# Mutating a minibinder against a putative adenine methylase

Target, a putative adenine methylase: MSGKYRLIYADPPWSYRDKANDGSRGACHKYPVMTLQDICRLPVWSLADPESCLLAMWWVPTQPMEALKVVEAWGFRLMTMKGFTWHKTNRRKGNSAIGMGHMTRANSEDCLFAVKGRLPERMDASICQHVSAPRMEHSAKPQIIRDSLVRLIGDVPRIELFARTADQGWDSWGNELDTSVHLASGEFYPVNKRSAA

Starting minibinder, 90 residues: DDVDVELRLSPLTQPSDPPYTDAQLELAARKLRRIAKKHGFDRVRGSILPFDDGSFFVHAILTDTDTGETNSARVFIPVTVTQADLDAAA

Computed backbone of the complex, before any changes:
């Protein structure tokens, strides 16, 4: 069976390993450190419907080449580095949530779009790229993005990768969750069925 | 038997990426040829996607040139390739 998902939403662990995460044995981090190679080797290409699948993937501007390598390794072609830009606000005051950044202060995050096969039909033409939404606990991405993706693509088979929580209508794969799929290593993942032999 | 394998560098290759060894390229070709033969394909066209440490990933399109059917394969090639690795993939 070919991959079934028409929509894949992902927030890979882009942070580079530092000495504390890799060499410290005290208070262990709950998440395994993944190298770029580990992320690229996930057989995401076998999840995607070969006729049409949108990838929506969070990325960081300090690692743009890494994001592009993942897009290619997963079998997608980049559509835009800016599918959504999340302007982060503070929950209580609603003002901009200001982080450190590089030269300028950081107050947004970006989600790229990439495609396998045909671009999905857009079901809602009103959805804007720039989204203001409050930060939530544990660096969670805002729910409005998941909801907007479903409005854009429709009620299609969809999965969140690197998911930290289950969400209704989404299959999930991630650390510390019971996962909807098994992403096993392998070298052959058919995307088109062979004729019956 | 004769599976036609051709590998090209990904457009994402950087000038600073380490050069590949003959052993690495041979291992990639052997693994892909074996996969193609096992699944009834006679042509492989692959893209080498490099990593900083000198390892690489190949994503390849497999073709049955008689029917036009296609499929894909992925192989990972480590930095160090031993003769035992090559023999096991022969």
């Amino acid at each position: 069976m070919s991959g079934k998902y028409r929509l894949i939403y992902a927030d890979p662990p882009w942070s580079y390993r530092d000495k504390a995460n890799d060499g410290s044995r005290g208070a262990c981090h709950k998440y395994p450190v993944m190298t770029l190679q580990d992320i690229c080797r996930l057989p995401v290409w076998s999840l995607a419907d070969p006729e049409s699948c949108l990838l929506a993937m969070w990325w960081v501007p300090t690692q743009p080449m890494e994001a592009l390598k993942v897009v290619e390794a997963w079998g997608f072609r980049l559509m835009t580095m800016k599918g959504f830009t999340w302007h982060k606000t503070n929950r209580r005051k609603g003002n901009s949530a200001i982080g450190m950044g590089h030269m300028t202060r950081a107050n947004s995050e970006d989600c790229l779009f990439a495609v396998k096969g045909r671009l999905p039909e857009r079901m809602d033409a009103s959805i804007c790229q720039h989204v203001s939404a409050p930060r939530m606990e544990h660096s969670a991405k805002p729910q409005i993005i998941r909801d907007s993706l479903v409005r854009l693509i429709g009620d299609v088979p969809r999965i969140e990768l690197f998911a930290r929580t289950a969400d209704q209508g989404w299959d999930s794969w991630g650390n510390e969750l019971d996962t909807s799929v098994h992403l096993a290593s392998g070298e052959f993942y058919p995307v088109n069925k062979r004729s019956a032999a | 038997d004769d599976v036609d394998v051709e590998l090209r560098l990904s457009p994402l290759t950087q000038p600073s990426d380490p050069p590949y060894t003959d052993a690495q390229l041979e291992l990639a070709a052997r693994k892909l040829r074996r996969i193609a033969k096992k699944h009834g394909f006679d042509r492989v066209r692959g893209s080498i996607l490099p990593f900083d440490d000198g390892s690489f990933f190949v994503h390849a399109i497999l073709t049955d040139t008689d029917t036009g059917e296609t499929n894909s394969a992925r192989v990972f090639i480590p930095v160090t390739v031993t003769q035992a690795d090559l023999d096991a993939a022969a």

The site includes two helical stretches of the target, one carrying Leu36, Gln37, Cys40, Arg41 and Trp45, the other running from Met65 to Trp74. It extends to a strand residue, Lys116, and loop residues from Glu187 to Ser195. The binder meets this surface with several strands, their neighbouring loops and its first helix.

Every structure and binding outcome here is computed rather than measured. Each candidate carries one binder mutation and is compared with the parent sequence, meaning the best design so far.

## Binder strands 2 and 3

The first candidate carries p.Asp64Pro in strand 3, where the aspartate has no steady target contact. This form of the binder is predicted to grip the target less tightly. Proline finds no steady partner either, but the pose shifts: binder Lys31 loses its salt bridge to target Glu187, and binder Leu62 and Asn71 leave target Phe188, while new contacts form elsewhere. Proline lacks a backbone amide hydrogen and probably distorts the strand.

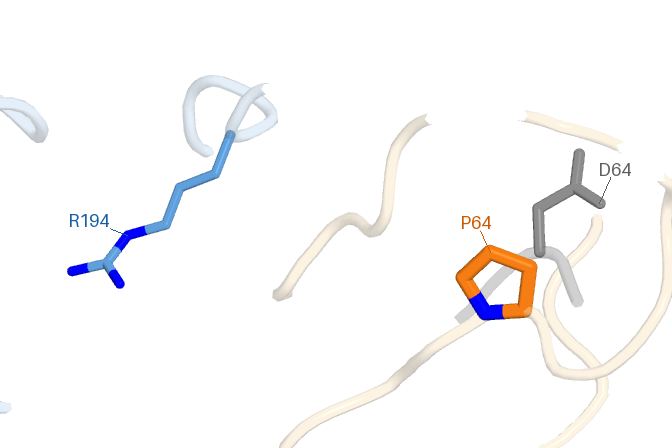
Binder p.Asp64Pro with target Arg194, showing the old side chain in gray, the new one in orange and the target in blue. These views use one predicted model apiece and draw its polar contacts as dashes; only those that persist from model to model count as bonds in the text.

Also in strand 3, p.Leu62Trp replaces a leucine that rests against target Phe188. The predicted classification is strongly affinity-reducing. The mutant cannot be placed reliably on the target, so its contacts are unknown. The indole may be too large for the space leucine fills.

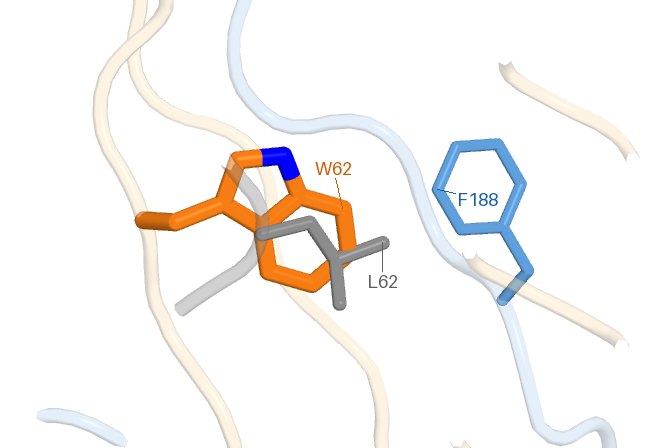
Binder p.Leu62Trp, laid onto the parent's pose, beside target Phe188.

In strand 2, p.Ser47Lys changes a serine that hydrogen-bonds to target Glu72. The mutation leaves an equally good binder in the prediction. Lysine forms a salt bridge with the same glutamate, apparently trading one polar interaction for another of similar worth. The starting design remains the parent sequence.

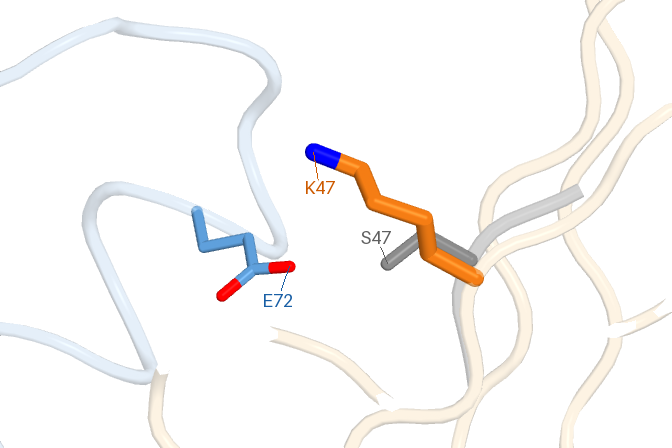
Binder p.Ser47Lys beside target Glu72.

## Binder strand 4

The mutation p.Phe76Gln removes a ring that lies against target Gln37 and Arg41. With it in place, the binder is predicted to underperform the parent sequence. Glutamine keeps the contact with target Arg41 but loses Gln37, and seems to offer nothing in exchange for the lost packing.

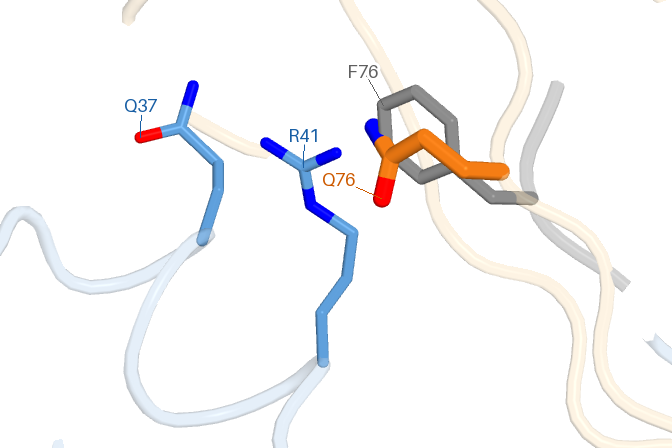
Binder p.Phe76Gln with target Gln37 and Arg41.

Next, p.Ser72Phe enlarges a serine that only grazes target Phe188, Tyr189 and Val191. The mutant is expected to bind much as the parent sequence does, and is not kept. The ring settles against target Val191, which suggests that extra hydrophobic contact alone is worth little here.

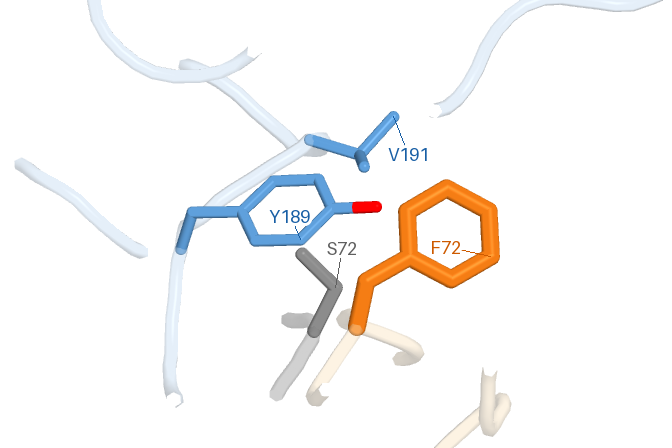
Binder p.Ser72Phe with target Tyr189 and Val191.

At the same lightly engaged serine, p.Ser72Glu introduces a negative charge. This form is predicted to grip the target more tightly. The new glutamate touches target Val191 and forms a salt bridge with target Lys116. Elsewhere, binder Gly40 and Arg74 gain hydrogen bonds, although Arg74 also comes close to the like-charged target Lys116. Since phenylalanine reaches the same valine without benefit, charge pairing is the likelier source of the gain. This candidate becomes the parent sequence.

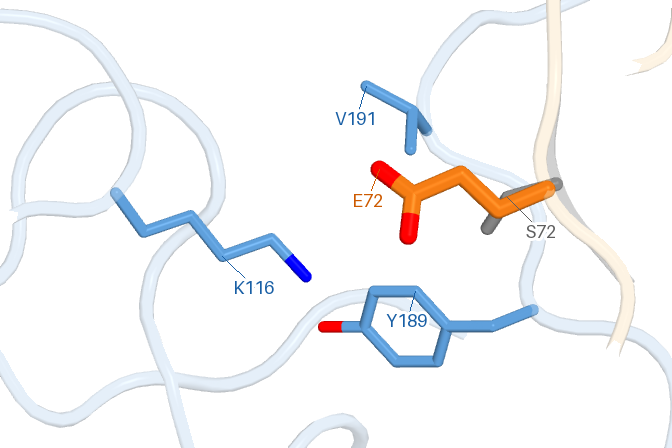
Binder p.Ser72Glu with target Lys116, Tyr189 and Val191.

## Against the target helices

In strand 2, p.Phe51Trp expands a ring that sits on target Leu36, Gln37 and Cys40. The computed classification is affinity-reducing. Tryptophan retains those partners and adds target Lys69, but binder Phe57 loses contact with target Trp45. The larger ring may gain its reach at the expense of neighbouring packing.

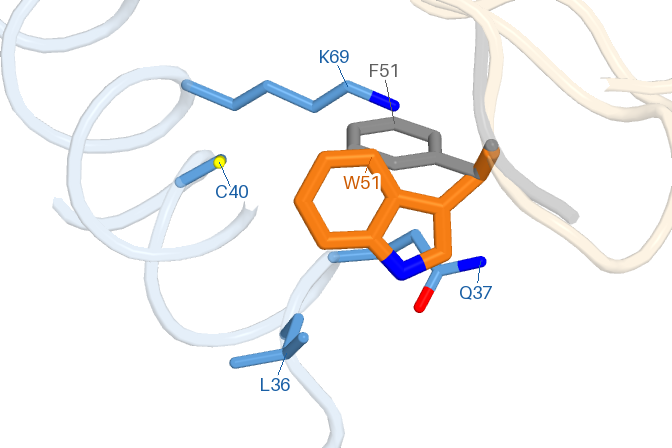
Binder p.Phe51Trp with target Leu36, Gln37, Cys40 and Lys69.

In strand 4, p.Arg74Leu replaces an arginine that lies against target Trp45, hydrogen-bonds to the backbone of target Ala73 and pairs backbone to backbone with target Glu187. Its charge sits near target Lys116. The mutation leaves a weaker predicted binder. Leucine touches target Trp45, Ala73 and Phe188, but the hydrogen bonds disappear, and binder Phe57 again loses target Trp45. These losses probably outweigh any relief from charge repulsion.

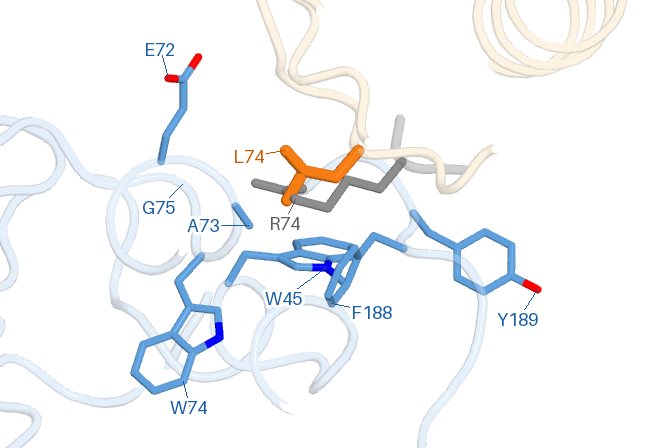
Binder p.Arg74Leu among target residues including Trp45, Ala73 and Phe188.

The loop mutation p.Leu12Tyr changes a leucine that contacts target Met65, Leu68, Lys69 and Glu72. With tyrosine in place, the binder is predicted to outbind the parent sequence. The partners are unchanged, so the contacts alone do not explain the gain. A broad ring may cover this helix face better, including the nonpolar stems of its charged residues. The mutation is carried forward alongside p.Ser72Glu.

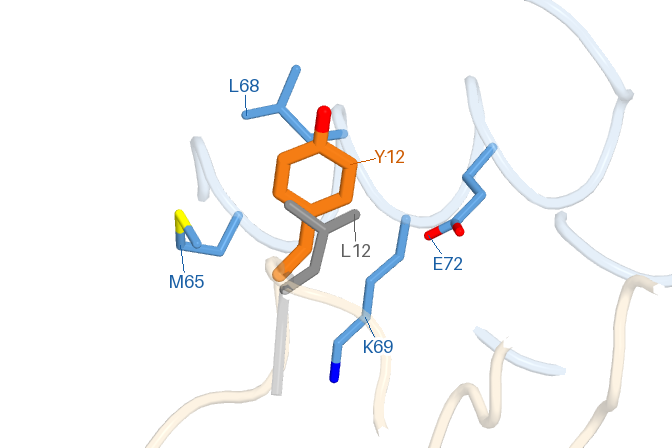
Binder p.Leu12Tyr with target Met65, Leu68, Lys69 and Glu72.

Back in strand 2, p.Leu49Ile reshapes a side chain that rests on target Lys69 and Ala73. The mutant is expected to bind more avidly than the parent sequence. Isoleucine keeps both partners and adds target Glu72. Elsewhere, binder Glu69 engages target Ser195, while binder Ser55 loses a hydrogen bond to target Gln37. Branching at the beta carbon suits strands and may also improve the fit against the helix. This mutation joins the parent sequence.

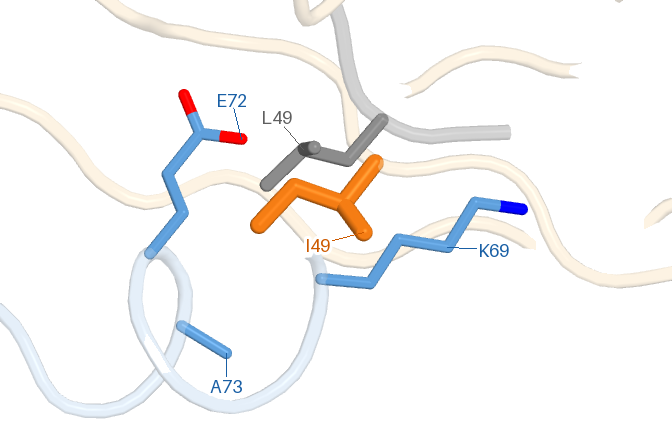
Binder p.Leu49Ile with target Lys69, Glu72 and Ala73.

## Binder loops and helix 1

The mutation p.Pro11Ala replaces a loop proline that just brushes target Glu72. This form is predicted to grip the target about as tightly. Alanine makes no steady contact, suggesting that this side chain contributes little. Binder Glu69 also lets go of target Ser195, so that interaction seems dispensable. The parent sequence is unchanged.

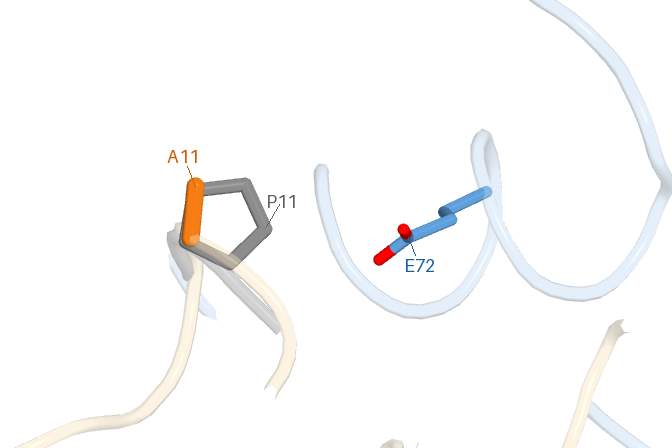
Binder p.Pro11Ala beside target Glu72.

In the loop between strands 2 and 3, p.Asp53His replaces an aspartate that hydrogen-bonds to target Gln37. The predicted classification is strongly affinity-reducing. No trustworthy bound arrangement emerges, leaving no contacts to interpret. The small carboxylate may matter for its hydrogen bond, for the shape of the turn, or for both.

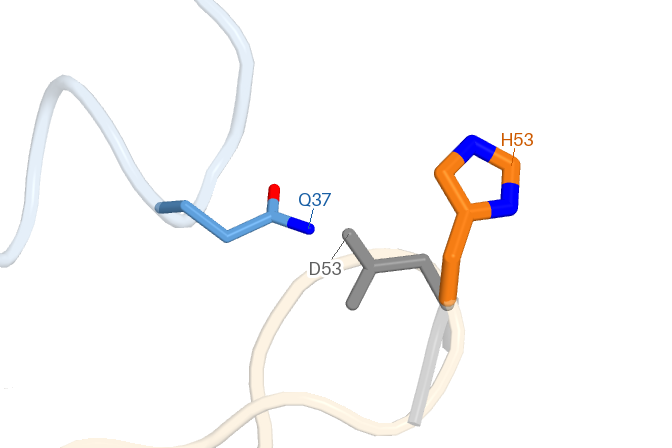
Binder p.Asp53His, laid onto the parent's pose, beside target Gln37.

In helix 1, p.Ile35Leu alters a side chain that leans on target Phe188. The mutation leaves an equally good binder as modelled, and is not kept. Leucine holds the same contact, although binder Leu62 loses its own with that ring. Either aliphatic shape appears adequate here.

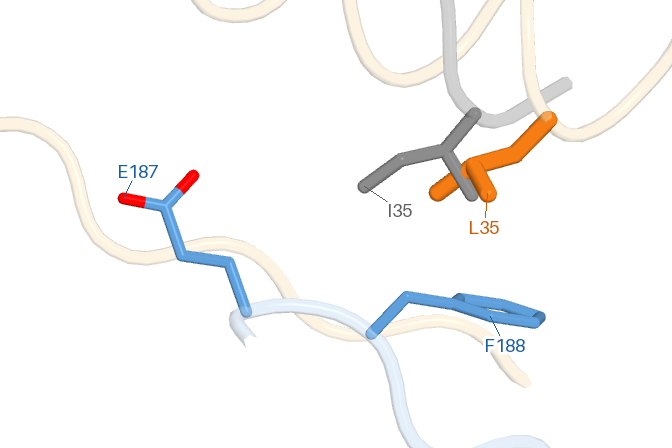
Binder p.Ile35Leu with target Glu187 and Phe188.

The loop mutation p.Gln14Arg replaces a glutamine that touches target Met65 and hydrogen-bonds to target Glu66. With arginine in place, the binder is predicted to match the parent sequence, which stays as it is. Arginine keeps the methionine contact and forms a salt bridge with the glutamate, but also approaches target Arg17. Attraction and repulsion may roughly cancel.

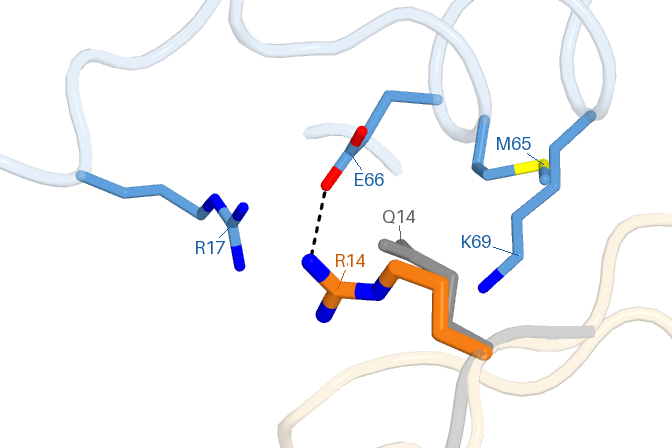
Binder p.Gln14Arg with target Arg17, Met65, Glu66 and Lys69.

Nearby, p.Tyr12Val shrinks a residue that, in the current parent, covers target Met65, Leu68 and Glu72. The mutant is expected to bind less avidly than the parent sequence. Valine touches target Leu68 and Lys69 but loses Met65 and Glu72. It is probably too short to span this helix face.

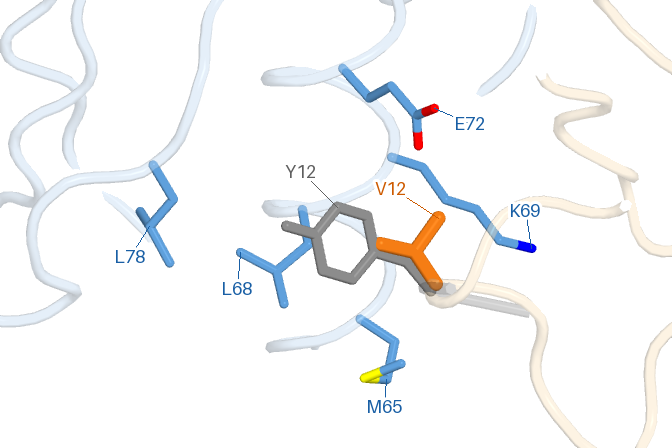
Binder p.Tyr12Val with target Met65, Leu68, Lys69, Glu72 and Leu78.

In the same loop, p.Ser10Asn lengthens a side chain that hydrogen-bonds to target Glu72. This form is predicted to grip the target far less tightly. Asparagine still hydrogen-bonds to that glutamate and also presses against it, while binder Tyr12 loses contact with it. Crowding is plausible, but these modest changes do not account for so large a drop.

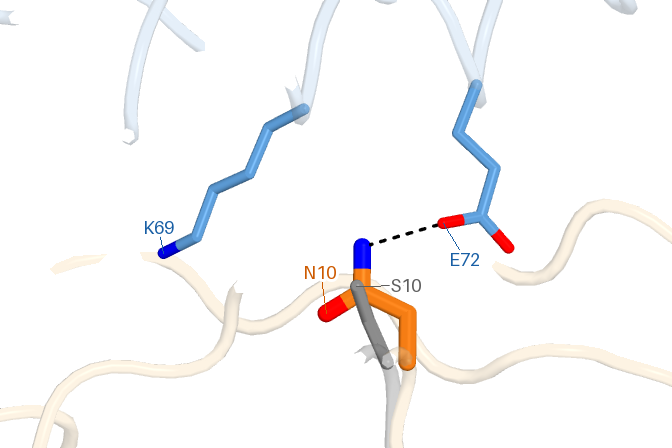
Binder p.Ser10Asn with target Lys69 and Glu72.

## Aromatic positions facing the target helices

In strand 4, p.Phe76Asn replaces the ring lying on target Gln37 and Arg41. The computed classification is affinity-neutral, and phenylalanine stays. Asparagine loses target Gln37 but both touches and hydrogen-bonds to target Arg41. That bond, which glutamine does not make, may offset the lost packing, though the two candidates come from different parents.

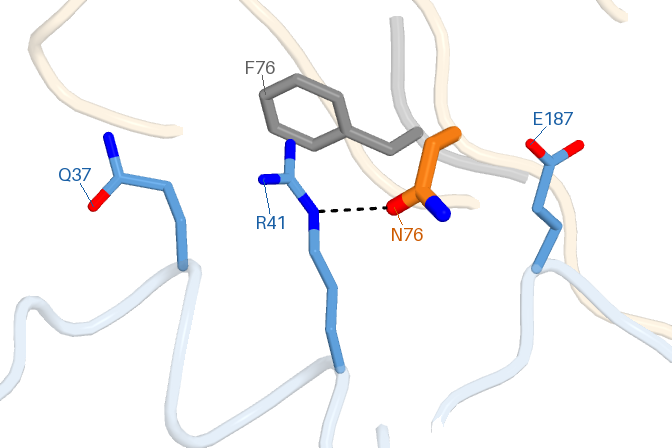
Binder p.Phe76Asn with target Gln37, Arg41 and Glu187.

The mutation p.Tyr12Phe removes the hydroxyl from the loop ring covering target Met65, Leu68 and Glu72. It leaves an equally good predicted binder, and tyrosine stays. Phenylalanine keeps the same partners. With leucine and valine each ranking below tyrosine, the aromatic ring appears to matter more than the hydroxyl.

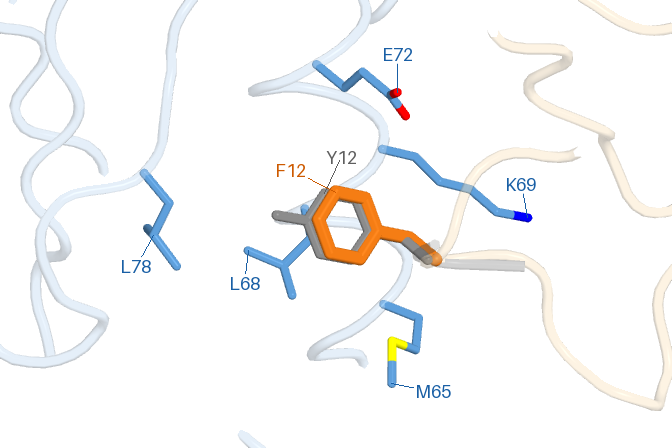
Binder p.Tyr12Phe with target Met65, Leu68, Lys69, Glu72 and Leu78.

## The whole interface

The best design combines p.Leu12Tyr, p.Leu49Ile and p.Ser72Glu. Its predicted binding ranks far above that of the start, and its interface is modelled with confidence.

Final sequence: DDVDVELRLSPYTQPSDPPYTDAQLELAARKLRRIAKKHGFDRVRGSIIPFDDGSFFVHAILTDTDTGETNEARVFIPVTVTQADLDAAA

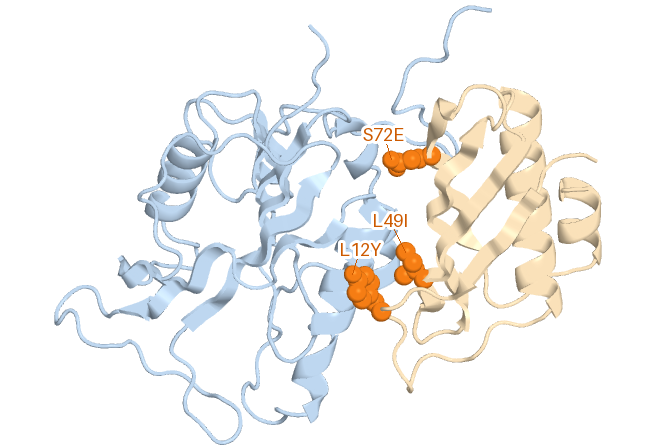
The final complex, with the target in pale blue, the binder in pale orange and the side chains that differ from the start as orange spheres.

Along the target helix bearing Met65 to Ala73, the predictions favor an aromatic ring at binder position 12, isoleucine over leucine at 49, and a small serine at 10 to hydrogen-bond with target Glu72. Near target Gln37, they favor binder Phe51 and Asp53. Binder position 76 accepts phenylalanine or an asparagine that hydrogen-bonds to target Arg41.

Toward the target's loop, they favor glutamate at binder position 72, paired with target Lys116, and arginine at 74 despite its like-charged neighbour. Target Phe188 is suited by medium-sized aliphatic residues at binder positions 35 and 62. Binder Asp64 is retained and forms a salt bridge with target Arg194 in the final model.

The predictions disfavor proline at binder position 64, tryptophan at 51 or 62, asparagine at 10, histidine at 53, valine at 12, leucine at 74 and glutamine at 76. Binder positions 11, 14, 35 and 47 tolerate the substitutions tried without gaining from them, even where a salt bridge forms. An added contact seems to help only when it offers more than the one it replaces and preserves the packing around it.